A lone phenylalanine, the only aromatic residue at the binding site, sat among leucine and methionine side chains on a helix of the target, a putative pre-16S rRNA nuclease from Candidatus Berkelbacteria. An acidic loop and a second helix bordered this patch. The starting design, an 82-residue minibinder, faced the site with its first and third helices.

Target sequence: MRYLGLDVGQKSIGVAVGEQLAREVATIAAAGSENFYQAKGQQRAISEIERIFREEQADGIVIGLPVGEDGQMTSEAREIKKFTAALEEKLDLKIHFTNETLTTFMAEDMLRSQNIKESGIKSRVHQLSAKLILQQFLEENV

Starting binder sequence: HMTAEELLKRLRELFFDFLRARPRRREGPEAARRYREALAALRAFVERVRRDVRRIGDDDPEVKRLAEEDARQIERYLRLIQ

Folding the sequences together gives this model.
């Protein structure tokens, strides 16, 4: 099965794809004051994800979900779950979650180790994080 | 003896200590030593979590699962950046 991996954020969504090995695909960036946790921004983001899902001929989606030190759901995790519910309804698809708590920090560290400026990190971190999220899921489930 | 929650908290502390110690530009031998020490401490604790977390009987199963997942994730990452 081919999966999309998503790192869902308020202003950026990283996209990766793979069956056994994950690769980066794209970053869906918010335009201007757009916010992917709000109805209009969410609708556009879901449309872009659906387009990529079809183009890559994916069969499933995995989304990273951050979890607190006590196992409690964070406010960010709540927003991601709301986004995911809307995406599941649009695609008529059950979406998998995986632990993402550390992957964004790992993606930032990798980019910083390549001497990429802070602005370049912001534009690339989410698709690299999506790759790490997807690769973790594939190694644990495939 | 540490609980699963204490293991998870310590694991994440050592992970962030390691990230802070990562060289961002050429630095002197003291910075290099701090990096090697942070890396060694993180590696040792990842191994400790892998050995010990399943043997903690009284802890929240969700927190035990998170500690195991984080340890695997960190171990995978350290191999990747070698």
């Amino acid at each position: 099965m081919r999966y999309l991996g998503l790192d869902v954020g308020q202003k950026s969504i990283g996209v990766a794809v793979g069956e056994q090995l994950a690769r980066e695909v794209a970053t869906i960036a918010a335009a201007g004051s757009e916010n992917f946790y709000q109805a209009k921004g969410q609708q556009r983001a879901i449309s872009e994800i659906e387009r990529i899902f079809r183009e890559e001929q994916a069969d499933g989606i995995v989304i990273g979900l951050p979890v607190g030190e006590d196992g409690q759901m964070t406010s960010e995790a709540r927003e991601i779950k709301k986004f995911t519910a809307a995406l599941e309804e649009k695609l008529d698809l059950k979406i998998h979650f995986t632990n993402e708590t550390l992957t964004t920090f790992m993606a930032e560290d990798m980019l910083r180790s390549q001497n990429i400026k802070e602005s370049g990190i912001k534009s690339r971190v989410h698709q690299l994080s999506a790759k790490l999220i997807l690769q973790q899921f594939l190694e644990e489930n495939v | 003896h540490m609980t699963a929650e204490e293991l998870l908290k310590r694991l994440r502390e050592l992970f962030f200590d390691f990230l802070r110690a990562r060289p961002r530009r050429r630095e002197g031998p003291e910075a290099a030593r701090r990096y090697r020490e942070a890396l060694a401490a993180l590696r040792a604790f990842v191994e400790r979590v892998r050995r010990d977390v399943r043997r903690i009987g009284d802890d929240d199963p969700e927190v035990k699962r998170l500690a195991e997942e984080d340890a695997r994730q960190i171990e995978r990452y350290l191999r990747l950046i070698q």

All structures were computed, and every binding outcome was a prediction drawn from a modelled interface rather than a measurement. In each round, a script made changes to the incumbent, the best binder up to that point. Residues belong to the binder unless assigned to the target; both chains had a Glu69 and an Asp70.

## Round 1: positions 5, 12 and 22

Lysine in place of Glu5, lysine in place of Arg12 and glutamine in place of Arg22, all in helix 1, were predicted to destabilize the complex greatly. Arg12 had hydrogen-bonded to the backbone of target Val67 and rested against target Glu69 and Thr101, whereas Lys12 only grazed the latter pair. Gln22 reduced a salt bridge with target Asp109 to a hydrogen bond, and Lys5 made no steady contact. The loss of either arginine could have accounted for the decline.

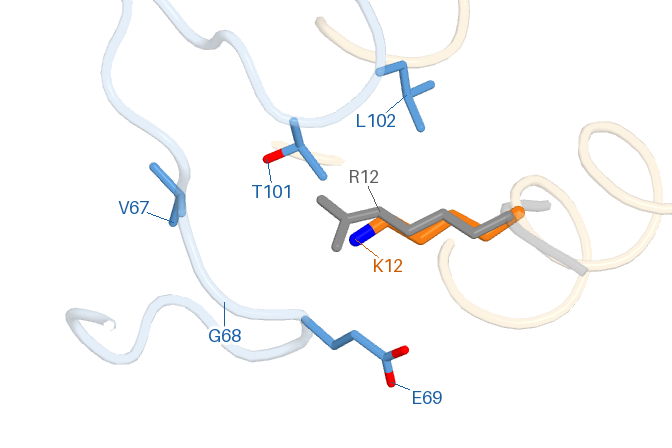
Lysine (orange) in place of Arg12 (gray), with target Val67, Glu69 and Thr101 (blue). In every panel, a dashed line is a polar contact in that particular model; the discussion ignores those that don't recur across predictions.

## Round 2: positions 12 and 19

With threonine in place of Arg12 and asparagine in place of Leu19, predicted affinity was far lower. The variant could not be placed reliably on the target, so its contacts were unknown. Threonine was probably too short to reach the target's Val67 backbone, and polar asparagine may have been a poor substitute for a leucine that had lain against target Phe105 and Asp109.

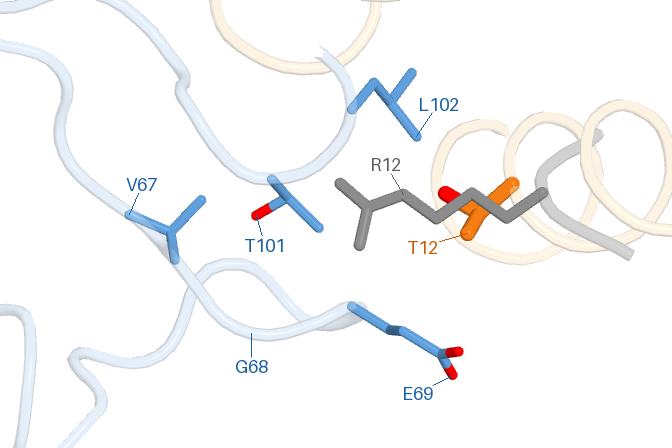
Threonine in place of Arg12, with target Val67, Glu69 and Thr101.

## Round 3: positions 5, 8 and 74

Aspartate in place of Glu5, tyrosine in place of Leu8 and proline in place of Ile74 sharply lowered predicted affinity. No dependable binding arrangement emerged. In the incumbent, Glu5 had skimmed the acidic loop, Leu8 had met target Glu69 and Ile74 had met target Leu102. Proline lacks the backbone amide hydrogen that a helix relies on, so distortion of helix 3 was a plausible cause.

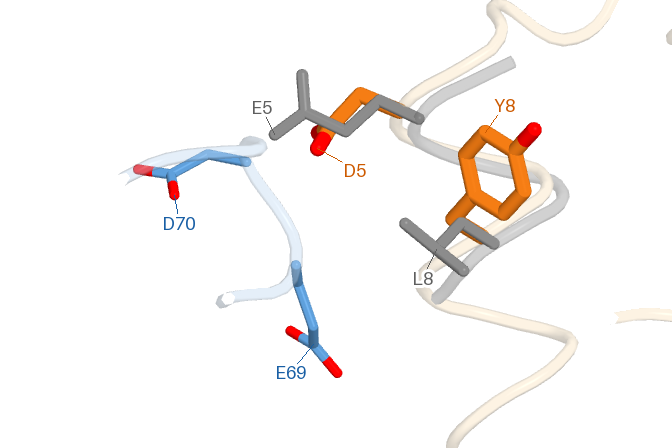
Tyrosine in place of Leu8 and aspartate in place of Glu5, overlaid on the incumbent's pose beside target Glu69 and Asp70.

## Round 4: positions 12, 70 and 74

The combination of lysine in place of Arg12, serine in place of Asp70 and tryptophan in place of Ile74 was predicted to destabilize the complex severely. Its position on the target was again uncertain. Binder Asp70 had hydrogen-bonded to target Asn99 and, with Ile74, flanked target Leu102. A shorter serine, a much bulkier tryptophan or the missing arginine could each have upset the fit.

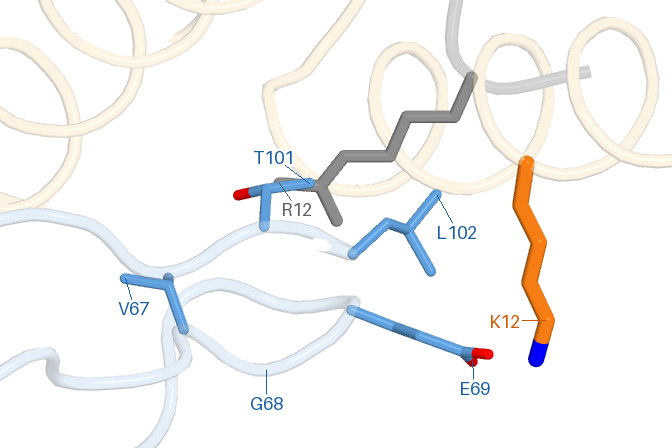
Lysine in place of Arg12, near target Val67, Glu69, Thr101 and Leu102.

## Round 5: positions 5, 15 and 80

Asparagine in place of Glu5, leucine in place of Phe15 and tyrosine in place of Leu80 gave a much lower predicted affinity. Phe15 had spanned target Leu102 and Met106, but Leu15 reached only the former. Asn5 met target Asp70 and Tyr80 kept the contact with target Met110, while Leu8 and Arg12 lost their packing against target Glu69. Poorer coverage of the hydrophobic patch was one likely contributor. The starting design remained the incumbent.

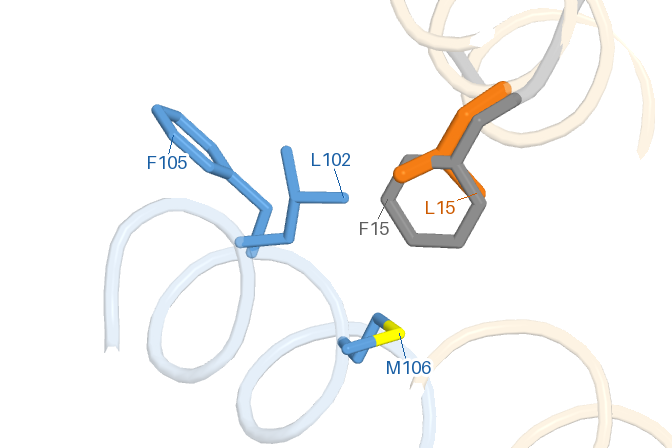
Leucine in place of Phe15, with target Leu102, Phe105 and Met106.

## Round 6: positions 59 and 66

Serine in place of Asp59, in a loop, and valine in place of Leu66, in helix 3, were predicted to stabilize the complex. Position 59 had no steady target contact before or after. Val66 lay against target Val67 as leucine had, and binder Glu69 gained packing against target Asn99. The smaller side chain may have let helix 3 settle better, or shedding a negative charge may have suited the acidic site. Both changes were carried forward.

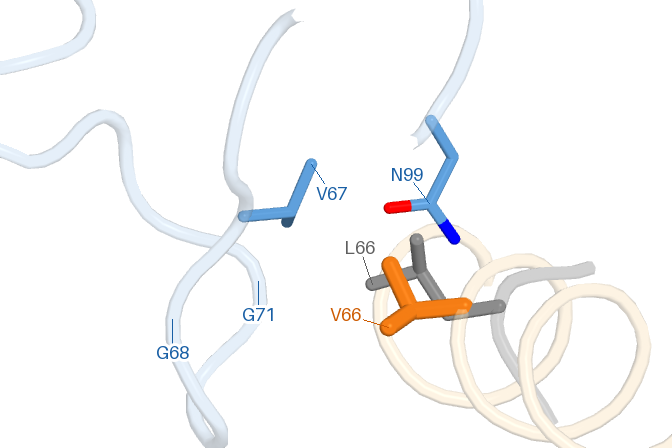
Valine in place of Leu66, with target Val67, Gly68, Gly71 and Asn99.

## Round 7: positions 5 and 69

Glutamine in place of both Glu5 and Glu69 left predicted affinity about the same. Gln5 gained a contact with target Asp70, while Gln69 gave up the hydrogen bond and most of the contact with target Asn99. These effects may have cancelled, or both may have been minor. Neither change was kept.

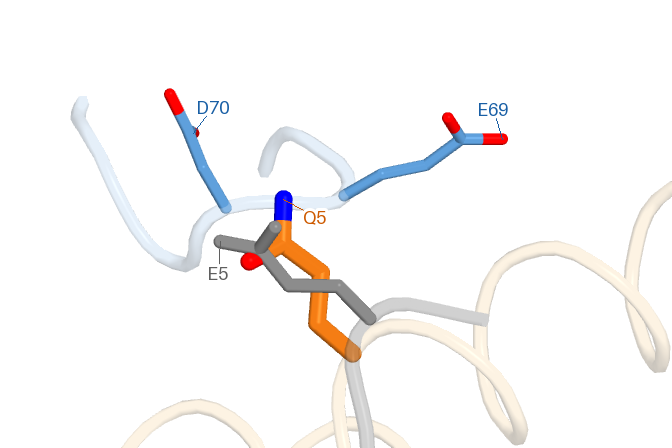
Glutamine in place of Glu5, beside target Glu69 and Asp70.

## Round 8: positions 15, 19 and 70

For tyrosine in place of Phe15, valine in place of Leu19 and lysine in place of Asp70, predicted affinity was far below the incumbent's. With no trustworthy model of the complex, only the old contacts offered clues. Tyrosine would have brought a hydroxyl toward nonpolar target Leu102 and Met106, valine had less reach toward target Phe105, and lysine reversed the charge of a residue that had hydrogen-bonded to target Asn99.

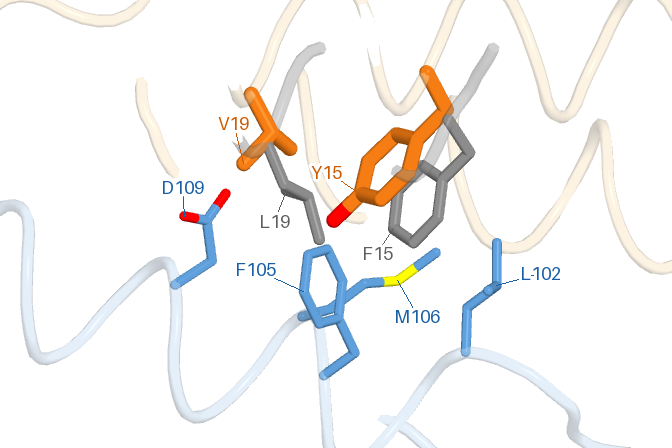
Tyrosine in place of Phe15 and valine in place of Leu19, with target Leu102, Phe105, Met106 and Asp109.

## Round 9: positions 5, 23 and 73

Glutamine in place of Glu5, lysine in place of Pro23 and glycine in place of Gln73 gave a higher predicted affinity. Gln5 met target Asp70, Phe15 extended onto target Phe105 as Leu19 left it, and Arg22 gained a hydrogen bond to target Ser113. However, Gly73 forfeited hydrogen bonds to target Gln136 and the backbone of target Asn99, and Lys23 sat near the similarly charged target Arg112.

These mixed contacts did not readily explain the gain. Removing a proline from helix 1 or bulk from helix 3 may have improved the seating of the helices. The variant, with all three changes, became the incumbent.

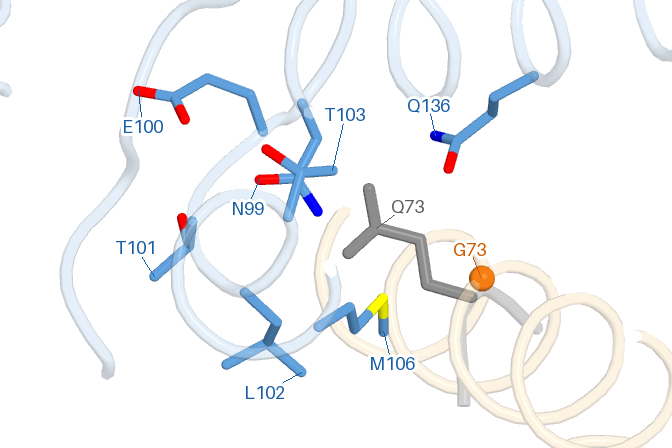
Glycine in place of Gln73, with target Asn99, Met106 and Gln136.

## Round 10: positions 66 and 73

Leucine in place of Val66 and arginine in place of Gly73 were predicted to destabilize the complex. Leu66 touched target Asn99 as well as target Val67, and Arg73 lay against target Glu100, Met106 and Gln136, where glycine had made little contact. Binder Glu69 lost its packing against target Asn99. The larger side chains touched more of the target but may have crowded this face of helix 3.

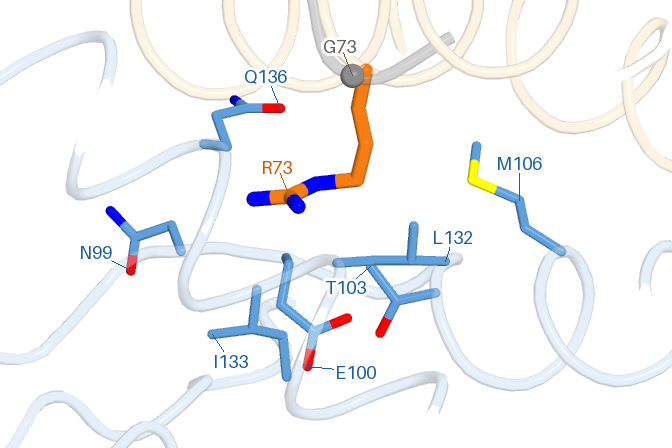
Arginine in place of Gly73, with target Glu100, Met106 and Gln136.

## Round 11: positions 63 and 79

Isoleucine in place of Val63 and asparagine in place of Arg79 made no appreciable difference to predicted affinity. Ile63 met target Asp70 just as valine had, and Asn79 lost only a glancing contact with target Glu139. Both positions appeared to tolerate these changes, and the incumbent stood.

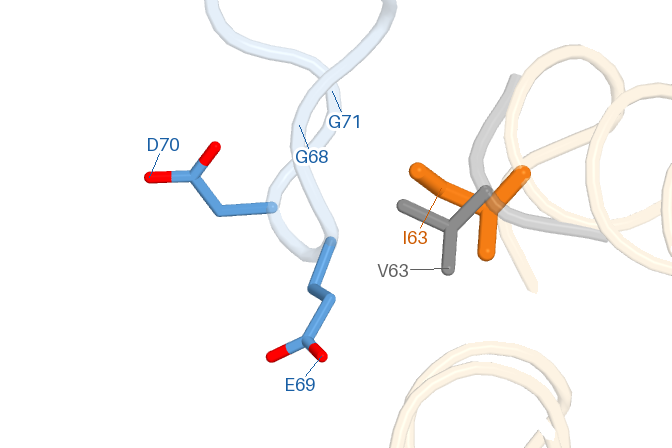
Isoleucine in place of Val63, beside the target loop from Gly68 to Gly71.

## Round 12: positions 22 and 72

With aspartate in place of Arg22 and histidine in place of Arg72, the complex was predicted to be much less stable. Arg22 had formed a salt bridge with target Asp109 and a hydrogen bond with target Ser113; Asp22 instead set a negative charge beside that aspartate. Position 72 only brushed target Glu140 in either form. The charge reversal was therefore the likelier cause, consistent with round 1.

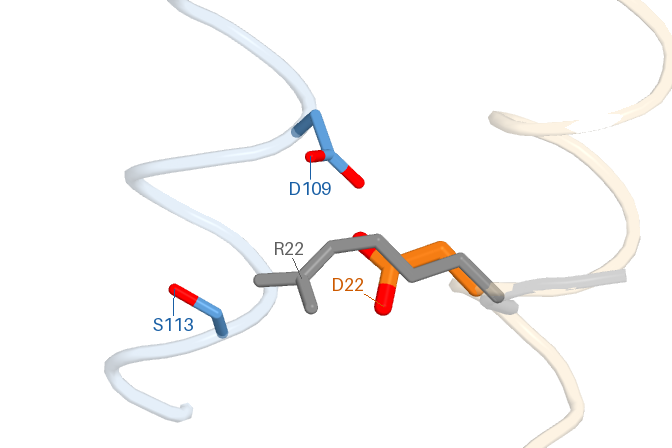
Aspartate in place of Arg22, with target Asp109 and Ser113.

## Round 13: positions 12 and 81

Glutamine in place of Arg12 and alanine in place of Ile81 lowered predicted affinity steeply. Gln12 still touched target Glu69 but lost the backbone hydrogen bond to target Val67 and the contact with target Thr101. Lys9 also came away from target Glu69. Because Ile81 had made only marginal contact with target Asp109 and Met110, the arginine seemed the greater loss.

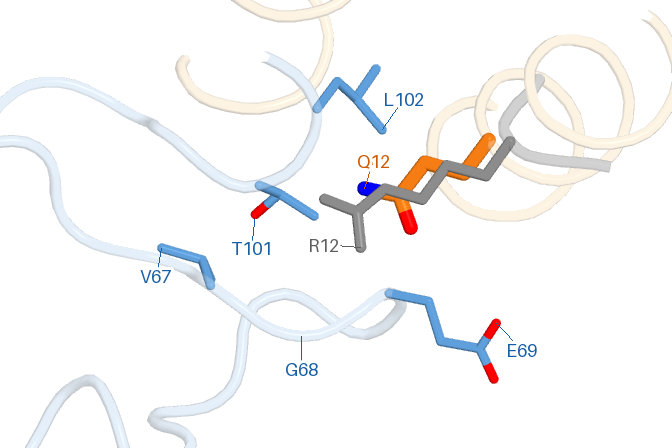
Glutamine in place of Arg12, with target Val67, Glu69 and Thr101.

## Round 14: positions 19, 63 and 74

Together, glutamate in place of Leu19, alanine in place of Val63 and valine in place of Ile74 were predicted to destabilize the complex strongly. Position 19 lost its contact with target Asp109, position 63 no longer reached target Asp70, and Val74 scarcely touched target Leu102. The loss of nonpolar packing across both helices probably mattered, and target Asp109 may also have repelled the new glutamate.

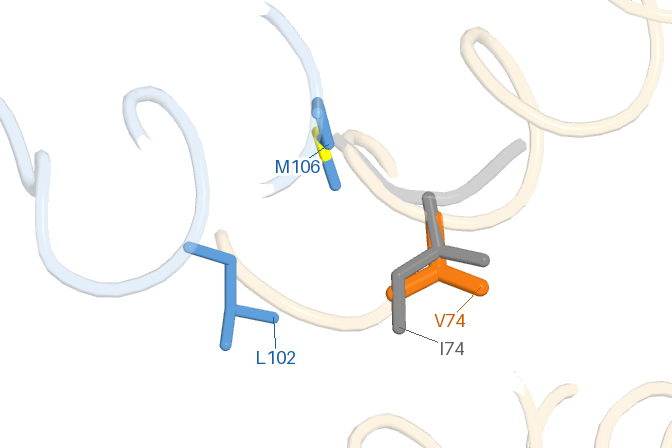
Valine in place of Ile74, with target Leu102 and Met106.

## Round 15: positions 62 and 76

With glutamine in place of Glu62 and glutamate in place of Arg76, predicted affinity was lower. Arg76 had lain against target Gln136 and formed a salt bridge with target Glu139, which Glu76 now faced with a like charge. That reversal apparently outweighed a new hydrogen bond from Gln62 to the backbone of target Gly71.

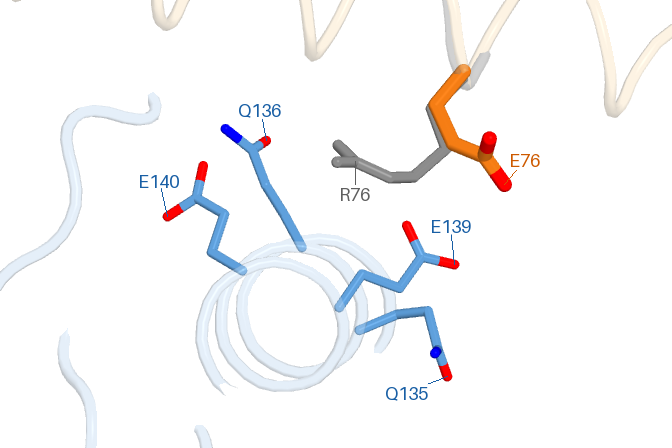
Glutamate in place of Arg76, with target Gln136, Glu139 and Glu140.

## Round 16: positions 9, 12 and 69

Tyrosine in place of Lys9, lysine in place of Arg12 and glutamine in place of Glu69 were predicted to destabilize the complex. Tyr9 preserved the contact with target Glu69, while Gln69 loosened from target Asn99. Lys12 skimmed the loop without hydrogen-bonding to target Val67. As in round 1, positive charge alone seemed unable to replace arginine's longer reach and flat guanidinium group.

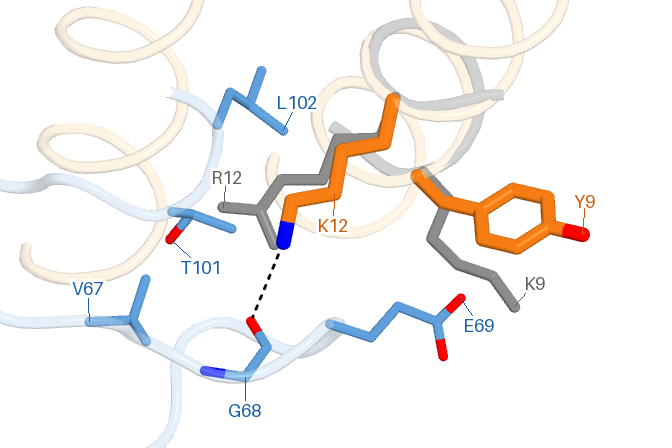
Lysine in place of Arg12 and tyrosine in place of Lys9, with target Val67, Glu69 and Thr101.

## Round 17: positions 9 and 77

Arginine in place of Lys9 and phenylalanine in place of Tyr77 left predicted affinity essentially unchanged. Arg9 added a salt bridge to target Glu69. Phe77 lost the hydrogen bond to target Asp109, but its ring still covered target Met106, Asp109 and Met110. The ring may have mattered more than the hydroxyl, although the new salt bridge could have masked a loss. The incumbent was retained.

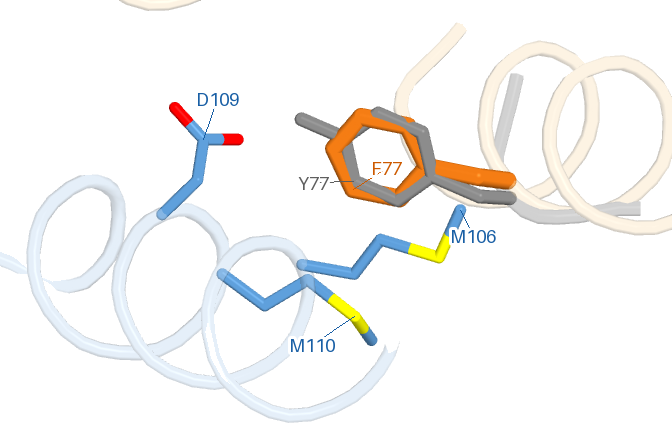
Phenylalanine in place of Tyr77, with target Met106, Asp109 and Met110.

## Round 18: positions 5, 66 and 73

A variant with lysine in place of Gln5, leucine in place of Val66 and alanine in place of Gly73 had a lower predicted affinity. Lys5 kept the contact with target Asp70, and Ala73, like glycine, hardly touched target Met106 and Gln136. Leu66 again extended to target Asn99. With rounds 6 and 10, this suggested a preference for valine at position 66, though that change was never made alone.

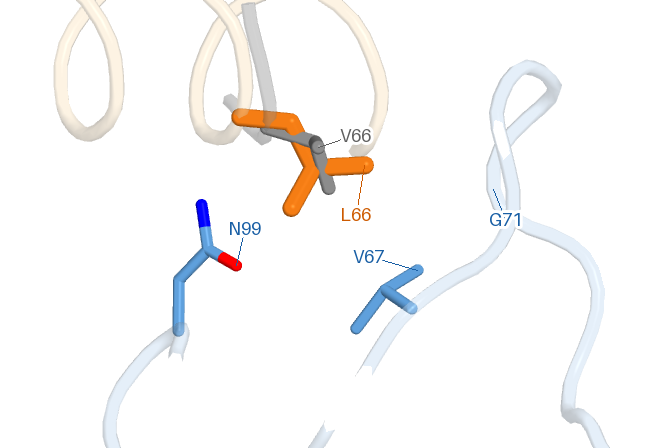
Leucine in place of Val66, with target Val67, Gly71 and Asn99.

## Final design

The round 9 variant was the best overall, with a higher predicted affinity than the starting design. It carried glutamine in place of Glu5, lysine in place of Pro23, serine in place of Asp59, valine in place of Leu66 and glycine in place of Gln73. Its interface was modelled with confidence.

Final binder sequence: HMTAQELLKRLRELFFDFLRARKRRREGPEAARRYREALAALRAFVERVRRDVRRIGDSDPEVKRVAEEDARGIERYLRLIQ

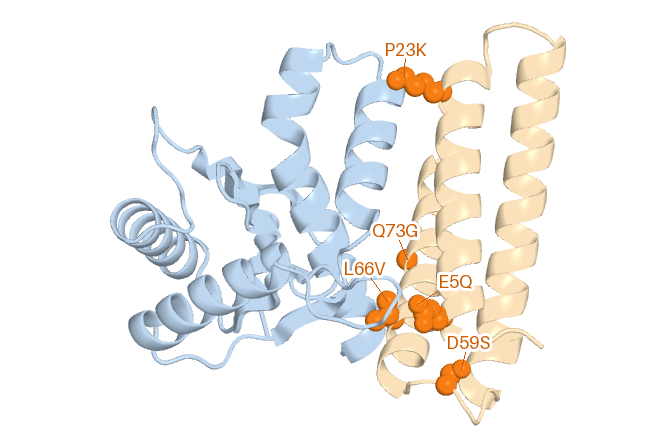
The final complex, with the target in pale blue, the binder in pale orange and the side chains that differ from the start as orange spheres.

## What the predictions favored

The predictions favored a nonpolar centre flanked by arginines, although every round combined changes and individual roles remained inferences. Aromatic rings at positions 15, 16 and 77, with Ile74 and Leu80, covered target Leu102, Phe105, Met106 and Met110. Around them, Arg12 reached the backbone of target Val67, Arg22 paired with target Asp109 and Arg76 paired with target Glu139, while binder Asp70 hydrogen-bonded to target Asn99. The best-ranked designs also had leucine at position 19, valine or isoleucine at 63, and compact residues at 66 and 73.

The predictions argued against replacing Arg12, even with lysine, and against acidic residues at positions 19, 22 or 76, near the target's carboxylates. Predicted affinity was also lower in variants that shrank the nonpolar side chains at 15, 63 or 74, replaced binder Asp70, or put proline or tryptophan at position 74.